The target was a bacterial winged helix-turn-helix transcriptional regulator, or possibly one domain of it. Its site was a largely helical surface with a neighboring patch of strands, presenting both nonpolar and positively charged side chains.

Target sequence: MGFSLAAVQGFFKVLCDDSRLRILQALGGGERALSEILERTGLPQTLASFHLRILREAGVLAAERRGPFVYYRLAEPSLLNLLEACTKYAESMSDPKASKASPDFQWPPWARMCRMMGNRRR

Starting sequence of the 87-residue minibinder: SAEERARRRLRRKYRLYFRYARRHGVSEEILVAALRAAEEDPDELAGEDLAGQILWHLKEAMEAAPPGSPERRRIRRAFEEIARRLQ

The predicted pose of the binder on its target:
Amino acid sequence: MGFSLAAVQGFFKVLCDDSRLRILQALGGGERALSEILERTGLPQTLASFHLRILREAGVLAAERRGPFVYYRLAEPSLLNLLEACTKYAESMSDPKASKASPDFQWPPWARMCRMMGNRRR
Amino acid sequence: SAEERARRRLRRKYRLYFRYARRHGVSEEILVAALRAAEEDPDELAGEDLAGQILWHLKEAMEAAPPGSPERRRIRRAFEEIARRLQ
């Protein structure tokens, strides 16, 4: 059962950005206007608009104008399940059993970043 | 000429963008193309924040430059400074 390496690589490249992950987390399974996304992520408007377009063009987000406002949502809410699975895998990589398997093993930056950011943000 | 007048309009309206692009060695032609593309963008949502759309078109210009080229690096550096300063 083949899968496109290029498609998978492109997909992860779209997700591999701190600002874009914050936007996805802020949306969750809901619909949010730009102002709400700005409030929840703390991103400057220009950068949020830039990243929102990347996510729209990649098909990760859907957007709809409602009167003077634009609302955003995940195009496929199941993406949250995928991100949750990625998080669980990343956290299991810091398991003491896993570190015993390779003394030189170094966690990927996103695994350490997510753990540190979670602790600091709370 | 009409084209000279259009370029002068862009230089006035986007003065800081031209300053940062020039600082990083990005040709005026590349910046002008990105600015025009942003103003003429057919995307219905592009008008929500023109500054964000300019960044989008600068990214497109960077990606159009050959991989590993000095031109791509210069555009990237200009992009990063513009994103940092013009918020």

The binder's fourth and fifth helices lay against target Thr46, Leu47, Phe50 and Ile54, while an acidic binder loop faced target Arg53, Arg56 and Arg65. All structures and outcomes described here were computational predictions, untested by experiment. In each round, mutations were made in the binder and compared with the baseline, meaning the best design up to that point.

Round 1 introduced A46M at a loop alanine that only grazed target Arg53. The interface was predicted to become weaker, and the starting design remained the baseline. The variant could not be placed reliably on the target, so its contacts were unknown. A long methionine may have been hard to accommodate between the loop and the arginine.

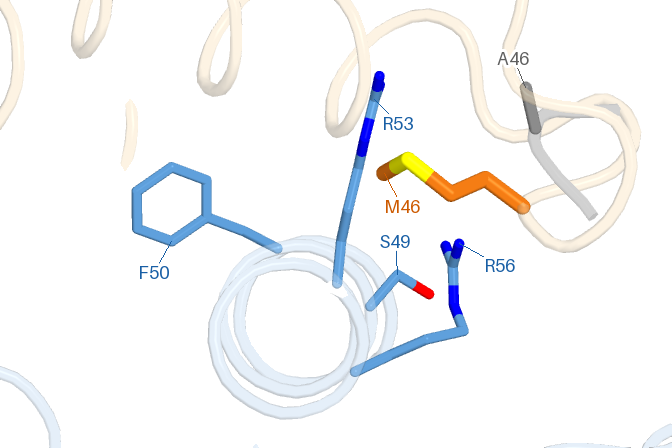
A46M beside target Ser49, Phe50, Arg53 and Arg56, with the old side chain gray, the new one orange and target residues blue. Throughout, dashed lines are the polar contacts of just the one model drawn; the discussion ignores those that don't recur across predictions.

Round 2 tried D49L, replacing a loop aspartate that rested against target Ser49 and hydrogen-bonded to it. Modeled binding dropped sharply, and the mutation was discarded. No dependable complex emerged. Leucine is close to aspartate in shape but cannot accept a hydrogen bond, which suggested that polarity mattered here.

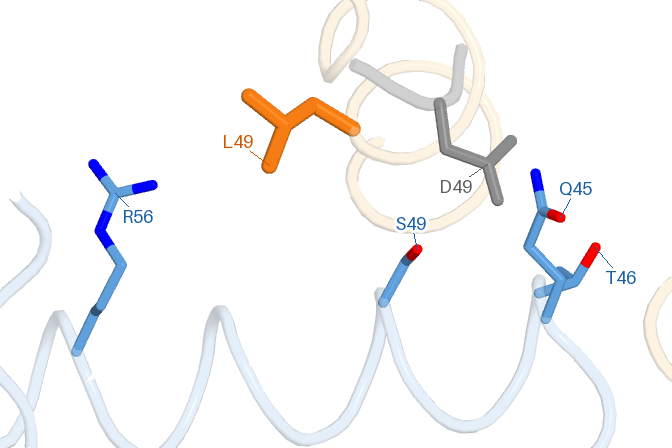
D49L with target Gln45, Thr46, Ser49 and Arg56.

In round 3, D49Y replaced the same aspartate, the partner of target Ser49. The model suggested much looser binding than the baseline's, and Asp49 was again retained. The binding geometry was uncertain. Tyrosine can form hydrogen bonds, but its hydroxyl lies beyond a bulky ring, so both results were consistent with a need for a short polar side chain, perhaps a negatively charged one.

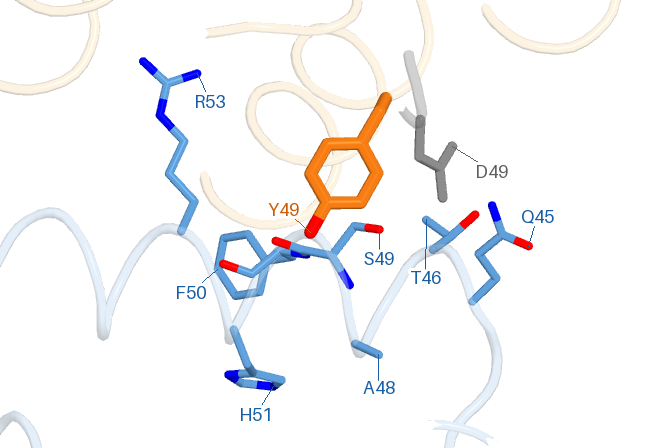
D49Y overlaid on the earlier design's pose, near target Thr46, Ser49, Phe50 and Arg53.

Round 4 assessed D41W, at a loop aspartate that formed a salt bridge with target Arg53. The variant was predicted to bind far less strongly and was set aside. It had no well-defined position on the target. Although tryptophan can stack against arginine, that possibility apparently did not make up for the lost charge pairing.

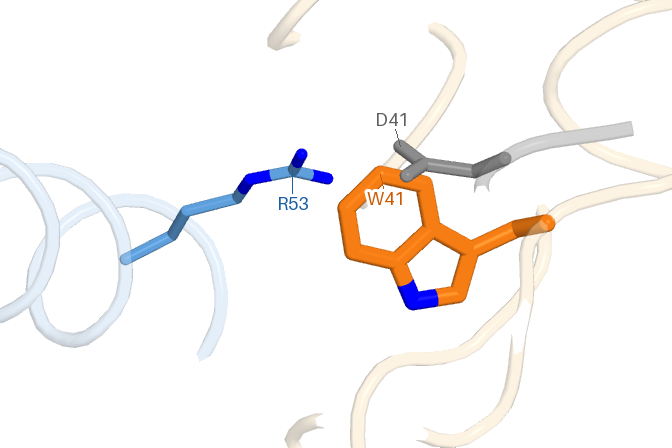
D41W overlaid on the earlier design's pose, with target Arg53.

Round 5 combined Q53D, L55S and H57D in the fourth helix. Binder Gln53 had hydrogen-bonded to target Arg53, Leu55 had lain against target Thr46 and Phe50, and His57 had brushed Arg53. The predicted interface became much weaker, and none of the mutations was kept. No trustworthy arrangement was obtained. Serine removed nonpolar surface, and all three new residues are relatively poor helix formers, but the individual effects could not be separated.

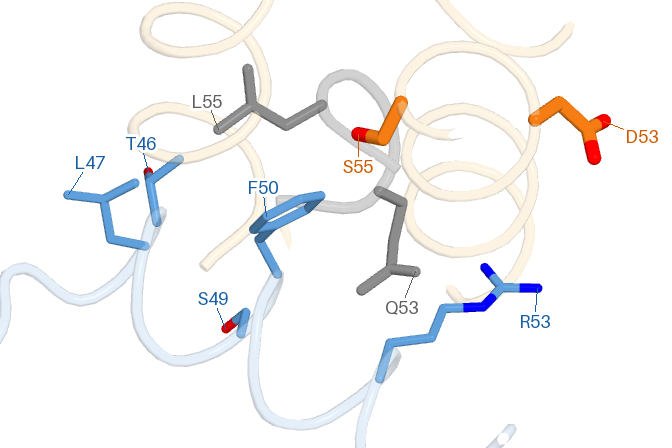
L55S and Q53D overlaid on the earlier design's pose, near target Thr46, Phe50 and Arg53.

Round 6 tried E44P, at a loop glutamate in marginal contact with target Arg65. Binding rose according to the model, and this variant became the baseline. The proline touched Arg65 just as lightly, so contacts did not explain the gain. Because proline restricts the backbone, it may have steadied the loop carrying binder Asp43, Leu45 and Glu48.

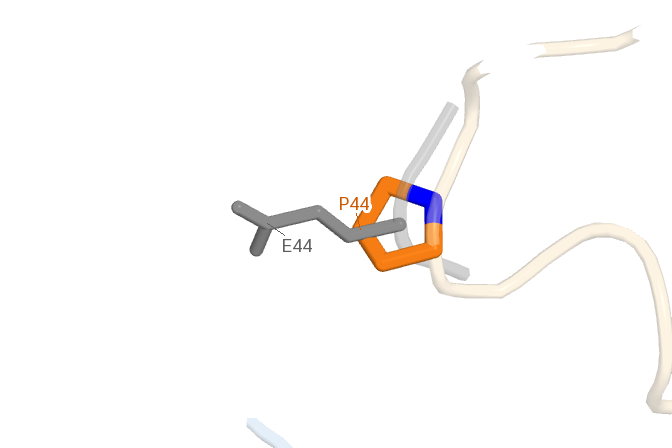
E44P with the old binder overlaid on the new pose and no target residue close enough to be drawn.

In round 7, E80R reversed the charge of a fifth-helix residue that had no persistent target contact. The modeled complex indicated essentially unchanged binding, and the baseline stood. The arginine also found no lasting partner, suggesting that this position lay outside the working interface.

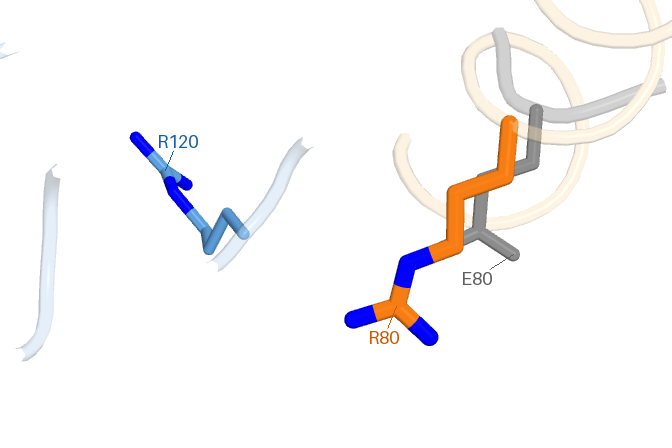
E80R with target Arg120.

Round 8 assessed A46V, R76F and E80L together. Binder Ala46 had skimmed target Arg53, while Arg76 and Glu80 had no regular contact with the target. The variant was expected to bind about as strongly as the baseline and was not adopted. Valine still only skimmed Arg53, and the other new residues did not engage the target. The binder shifted, with its Glu48 losing the salt bridge to target Arg65 and settling against Val70. Valine thus seemed tolerable at position 46, at least in this combination, where the longer methionine had been unfavorable.

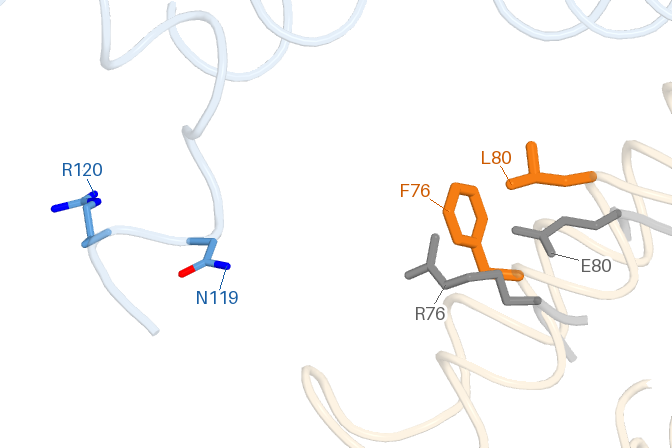
R76F and E80L with target Asn119 and Arg120.

Round 9 introduced R84F at a fifth-helix arginine that did not consistently reach the target. The interface was predicted to become stronger, and the mutation joined E44P in the baseline. The binder's placement changed, but the phenylalanine made no stable target contact either. The benefit may have been indirect, arising from altered packing within the binder or from the removal of a positive charge near a basic target.

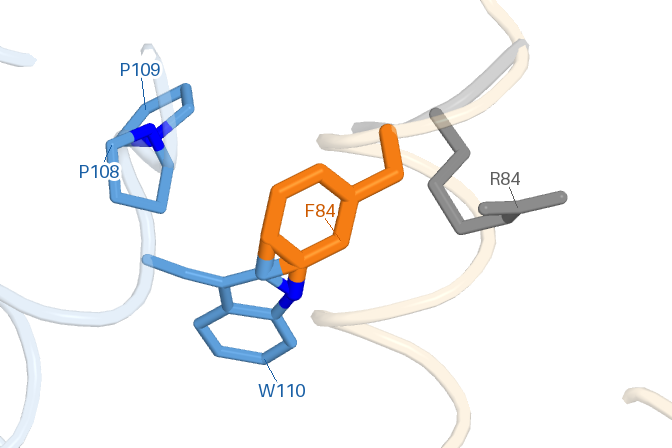
R84F with the old binder overlaid on the new pose, near target Pro108, Pro109 and Trp110.

Round 10 tried I30T, W56F and K59H. Binder Ile30, in the third helix, had no sustained target contact. In the fourth helix, Trp56 had lain against target Arg53, Ile54 and Glu57, and Lys59 against Phe50 and Ile54. Computed binding increased, and all three mutations were carried forward.

Phe56 and His59 kept their predecessors' partners, and Thr30 stayed clear of the target. The binder shifted, so that its Glu63 formed a salt bridge with target Lys13 and its Ala83 regained contact with target Leu47, although its Arg72 also approached the like-charged Lys13. The compact rings may have seated the helix better over Phe50 and Ile54, but no single mutation could be credited.

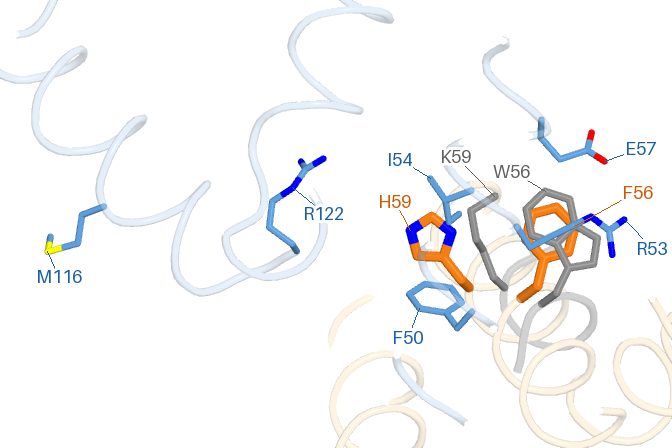
W56F and K59H with target Phe50, Arg53, Ile54 and Glu57.

In round 11, F79Y added a hydroxyl to the fifth-helix ring that contacted target Phe50. The model pointed to greatly loosened binding, and Phe79 was retained. Tyrosine still met Phe50, and the backbone of binder Pro44 gained a hydrogen bond to target Arg65. However, the salt bridges from binder Asp41 to target Arg53 and from Glu48 to Arg65 were lost, as was the contact of binder Ala51 with target Thr46. The hydroxyl probably fitted poorly in this nonpolar setting and disturbed the wider interface.

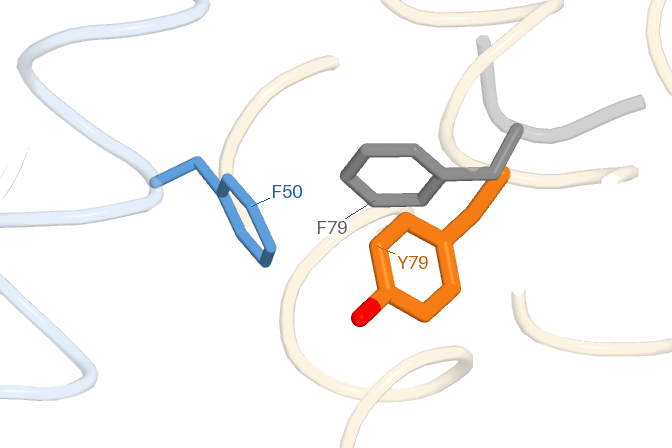
F79Y with target Phe50.

Round 12 assessed L45F, A51G and F56V. Binder Leu45 had reached from the loop to target Arg56 and Val70, Ala51 had sat against Thr46, and Phe56 had covered Arg53, Ile54 and Glu57. The variant was predicted to bind much less strongly and was rejected.

Phe45 extended its reach to target Ala63 and Glu64, but Gly51 hardly met Thr46, and Val56 touched Phe50 and Arg53 while giving up Ile54 and Glu57. Binder Asp43 and Glu48 lost their salt bridges to target Arg53 and Arg65, respectively, and Asp49 lost its hydrogen bond to Ser49. New contacts, including the Pro44 backbone bond to target Arg65 and binder Phe79 against target Leu47, apparently did not compensate. Either a bulkier loop or a less well-filled helix face could have been responsible.

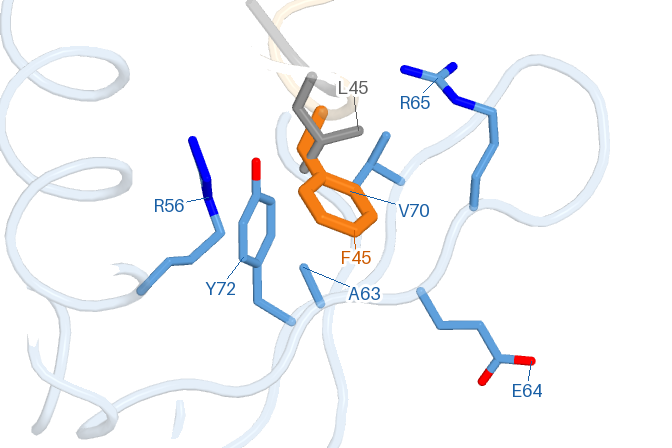
L45F with target Arg56, Ala63, Glu64 and Val70.

Round 13 combined G52D, L55M and E63N in the fourth helix. Binder Gly52 had lightly touched target Thr46, Ser49 and Phe50, Leu55 had rested on Thr46 and Phe50, and Glu63 had paired with Lys13. The predicted interface weakened greatly, leaving the baseline in place. The complex was too uncertain to interpret. Aspartate may have crowded the close approach that glycine allowed, although the altered packing at position 55 and the lost charge at 63 were also plausible causes.

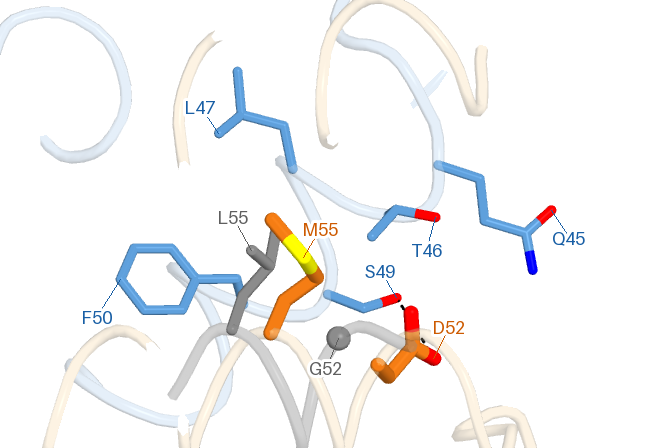
G52D and L55M with target Thr46, Leu47, Ser49 and Phe50.

Round 14 tried D43L, F56M and Q87M. Binder Asp43 had formed salt bridges with target Arg53 and Arg56, and Phe56 had contacted Arg53, Ile54 and Glu57. The terminal Gln87 had lain against target Pro44 and hydrogen-bonded to the backbone of Thr46. Modeled binding fell steeply, and the mutations were dropped. No convincing binding mode was found. Removing a charge, an aromatic ring and a hydrogen-bonding amide together left the cause unresolved.

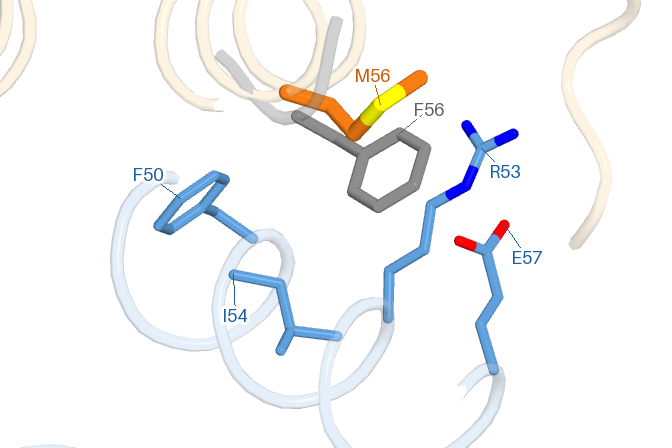
F56M with target Phe50, Arg53, Ile54 and Glu57.

In round 15, F56Y altered the ring lying against target Arg53, Ile54 and Glu57. The modeled complex suggested little change in binding, so Phe56 stayed. Tyrosine kept the same partners, although binder Ala83 lost touch with target Leu47. The partly charged surroundings probably accommodated a hydroxyl more readily than those of position 79.

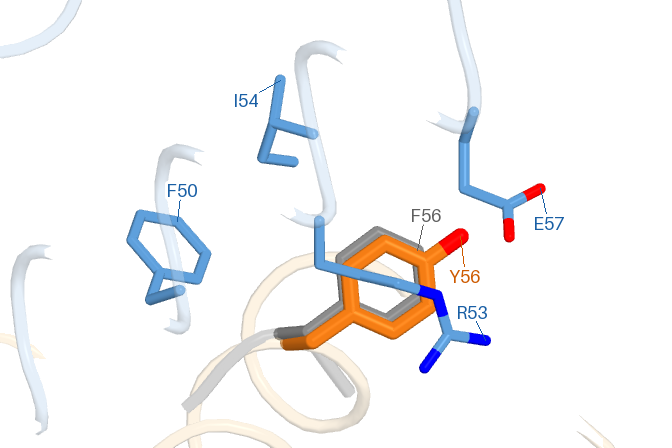
F56Y with target Phe50, Arg53, Ile54 and Glu57.

Round 16 assessed Q87L, at the glutamine that met target Pro44 and the Thr46 backbone. The variant was expected to bind far less strongly than the baseline and was not kept. Leucine lay against Thr46 and Leu47 but could not supply the hydrogen bond. Binder Asp43 and Glu48 lost their respective salt bridges to target Arg53 and Arg65, and binder Leu55 left Thr46. Meanwhile, binder Asp49 moved against Thr46, and the Pro44 backbone bond to target Arg65 appeared. The glutamine may have anchored this end of the binder, which would also fit the result for the variant containing Q87M.

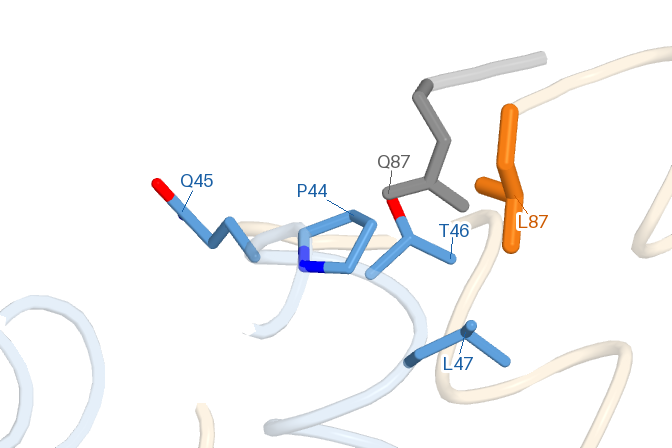
Q87L with target Pro44, Gln45, Thr46 and Leu47.

Round 17 introduced A51S at the fourth-helix alanine seated against target Thr46. The interface was predicted to become weaker, and the baseline was unchanged. Serine hydrogen-bonded to Thr46, binder Leu45 reached target Ala63, and the binder's Pro44 backbone again bonded to target Arg65, but the salt bridge from binder Asp41 to target Arg53 was lost. Alanine's snug methyl group and helical preference probably served better than the added polar contact, consistent with the earlier variant containing A51G.

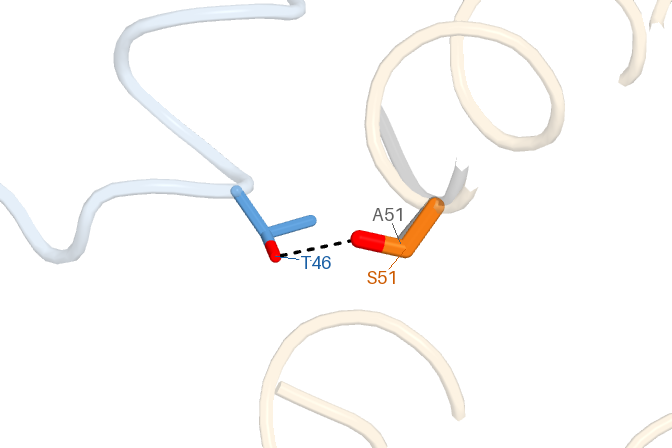
A51S with target Thr46.

The best design overall was the round 10 variant, which carried I30T, E44P, W56F, K59H and R84F. It was predicted to bind far better than the starting design, and its interface was modeled with confidence.

Final sequence: SAEERARRRLRRKYRLYFRYARRHGVSEETLVAALRAAEEDPDPLAGEDLAGQILFHLHEAMEAAPPGSPERRRIRRAFEEIAFRLQ

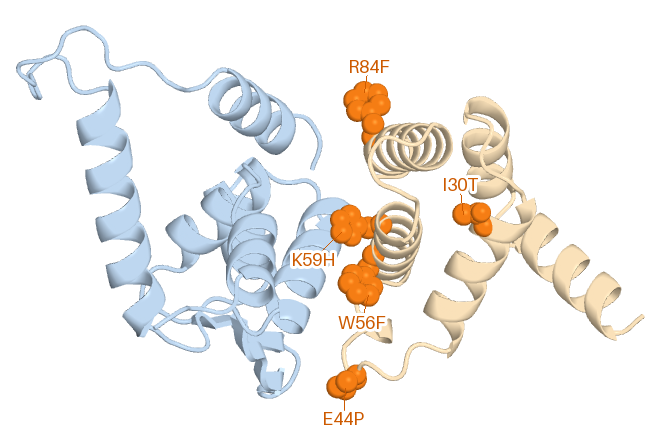
The whole final complex, with the target pale blue, the binder pale orange and side chains differing from the start shown as orange spheres.

Taken together, the predictions favored a close-fitting, mostly nonpolar face over target Thr46, Leu47, Phe50 and Ile54. The binder supplied this through small residues at 51 and 52, Leu55, His59, Phe79 and Ala83, together with an aromatic ring at 56, where phenylalanine and tyrosine performed similarly. Beside that face, the predictions favored an acidic loop, with binder Asp41 and Asp43 meeting target Arg53 and Arg56, Glu48 meeting Arg65, and Asp49 hydrogen-bonding to Ser49. Binder Leu45 against target Val70, Gln53 at Arg53, Glu63 at Lys13 and Gln87 at the Thr46 backbone completed the interface. Single mutations supported Asp41, Asp49, Ala51, Phe79 and Gln87 most directly, along with the apparently indirect benefits of binder Pro44 and Phe84.

The predictions disfavored hydrophobic replacements at binder positions 41, 49 and 87, methionine at 46, and added hydroxyls at 51 and 79. They also argued against trading the loop's salt bridges for new contacts, since every variant that gained the backbone hydrogen bond to target Arg65 lost charge pairing and was predicted to bind more weakly.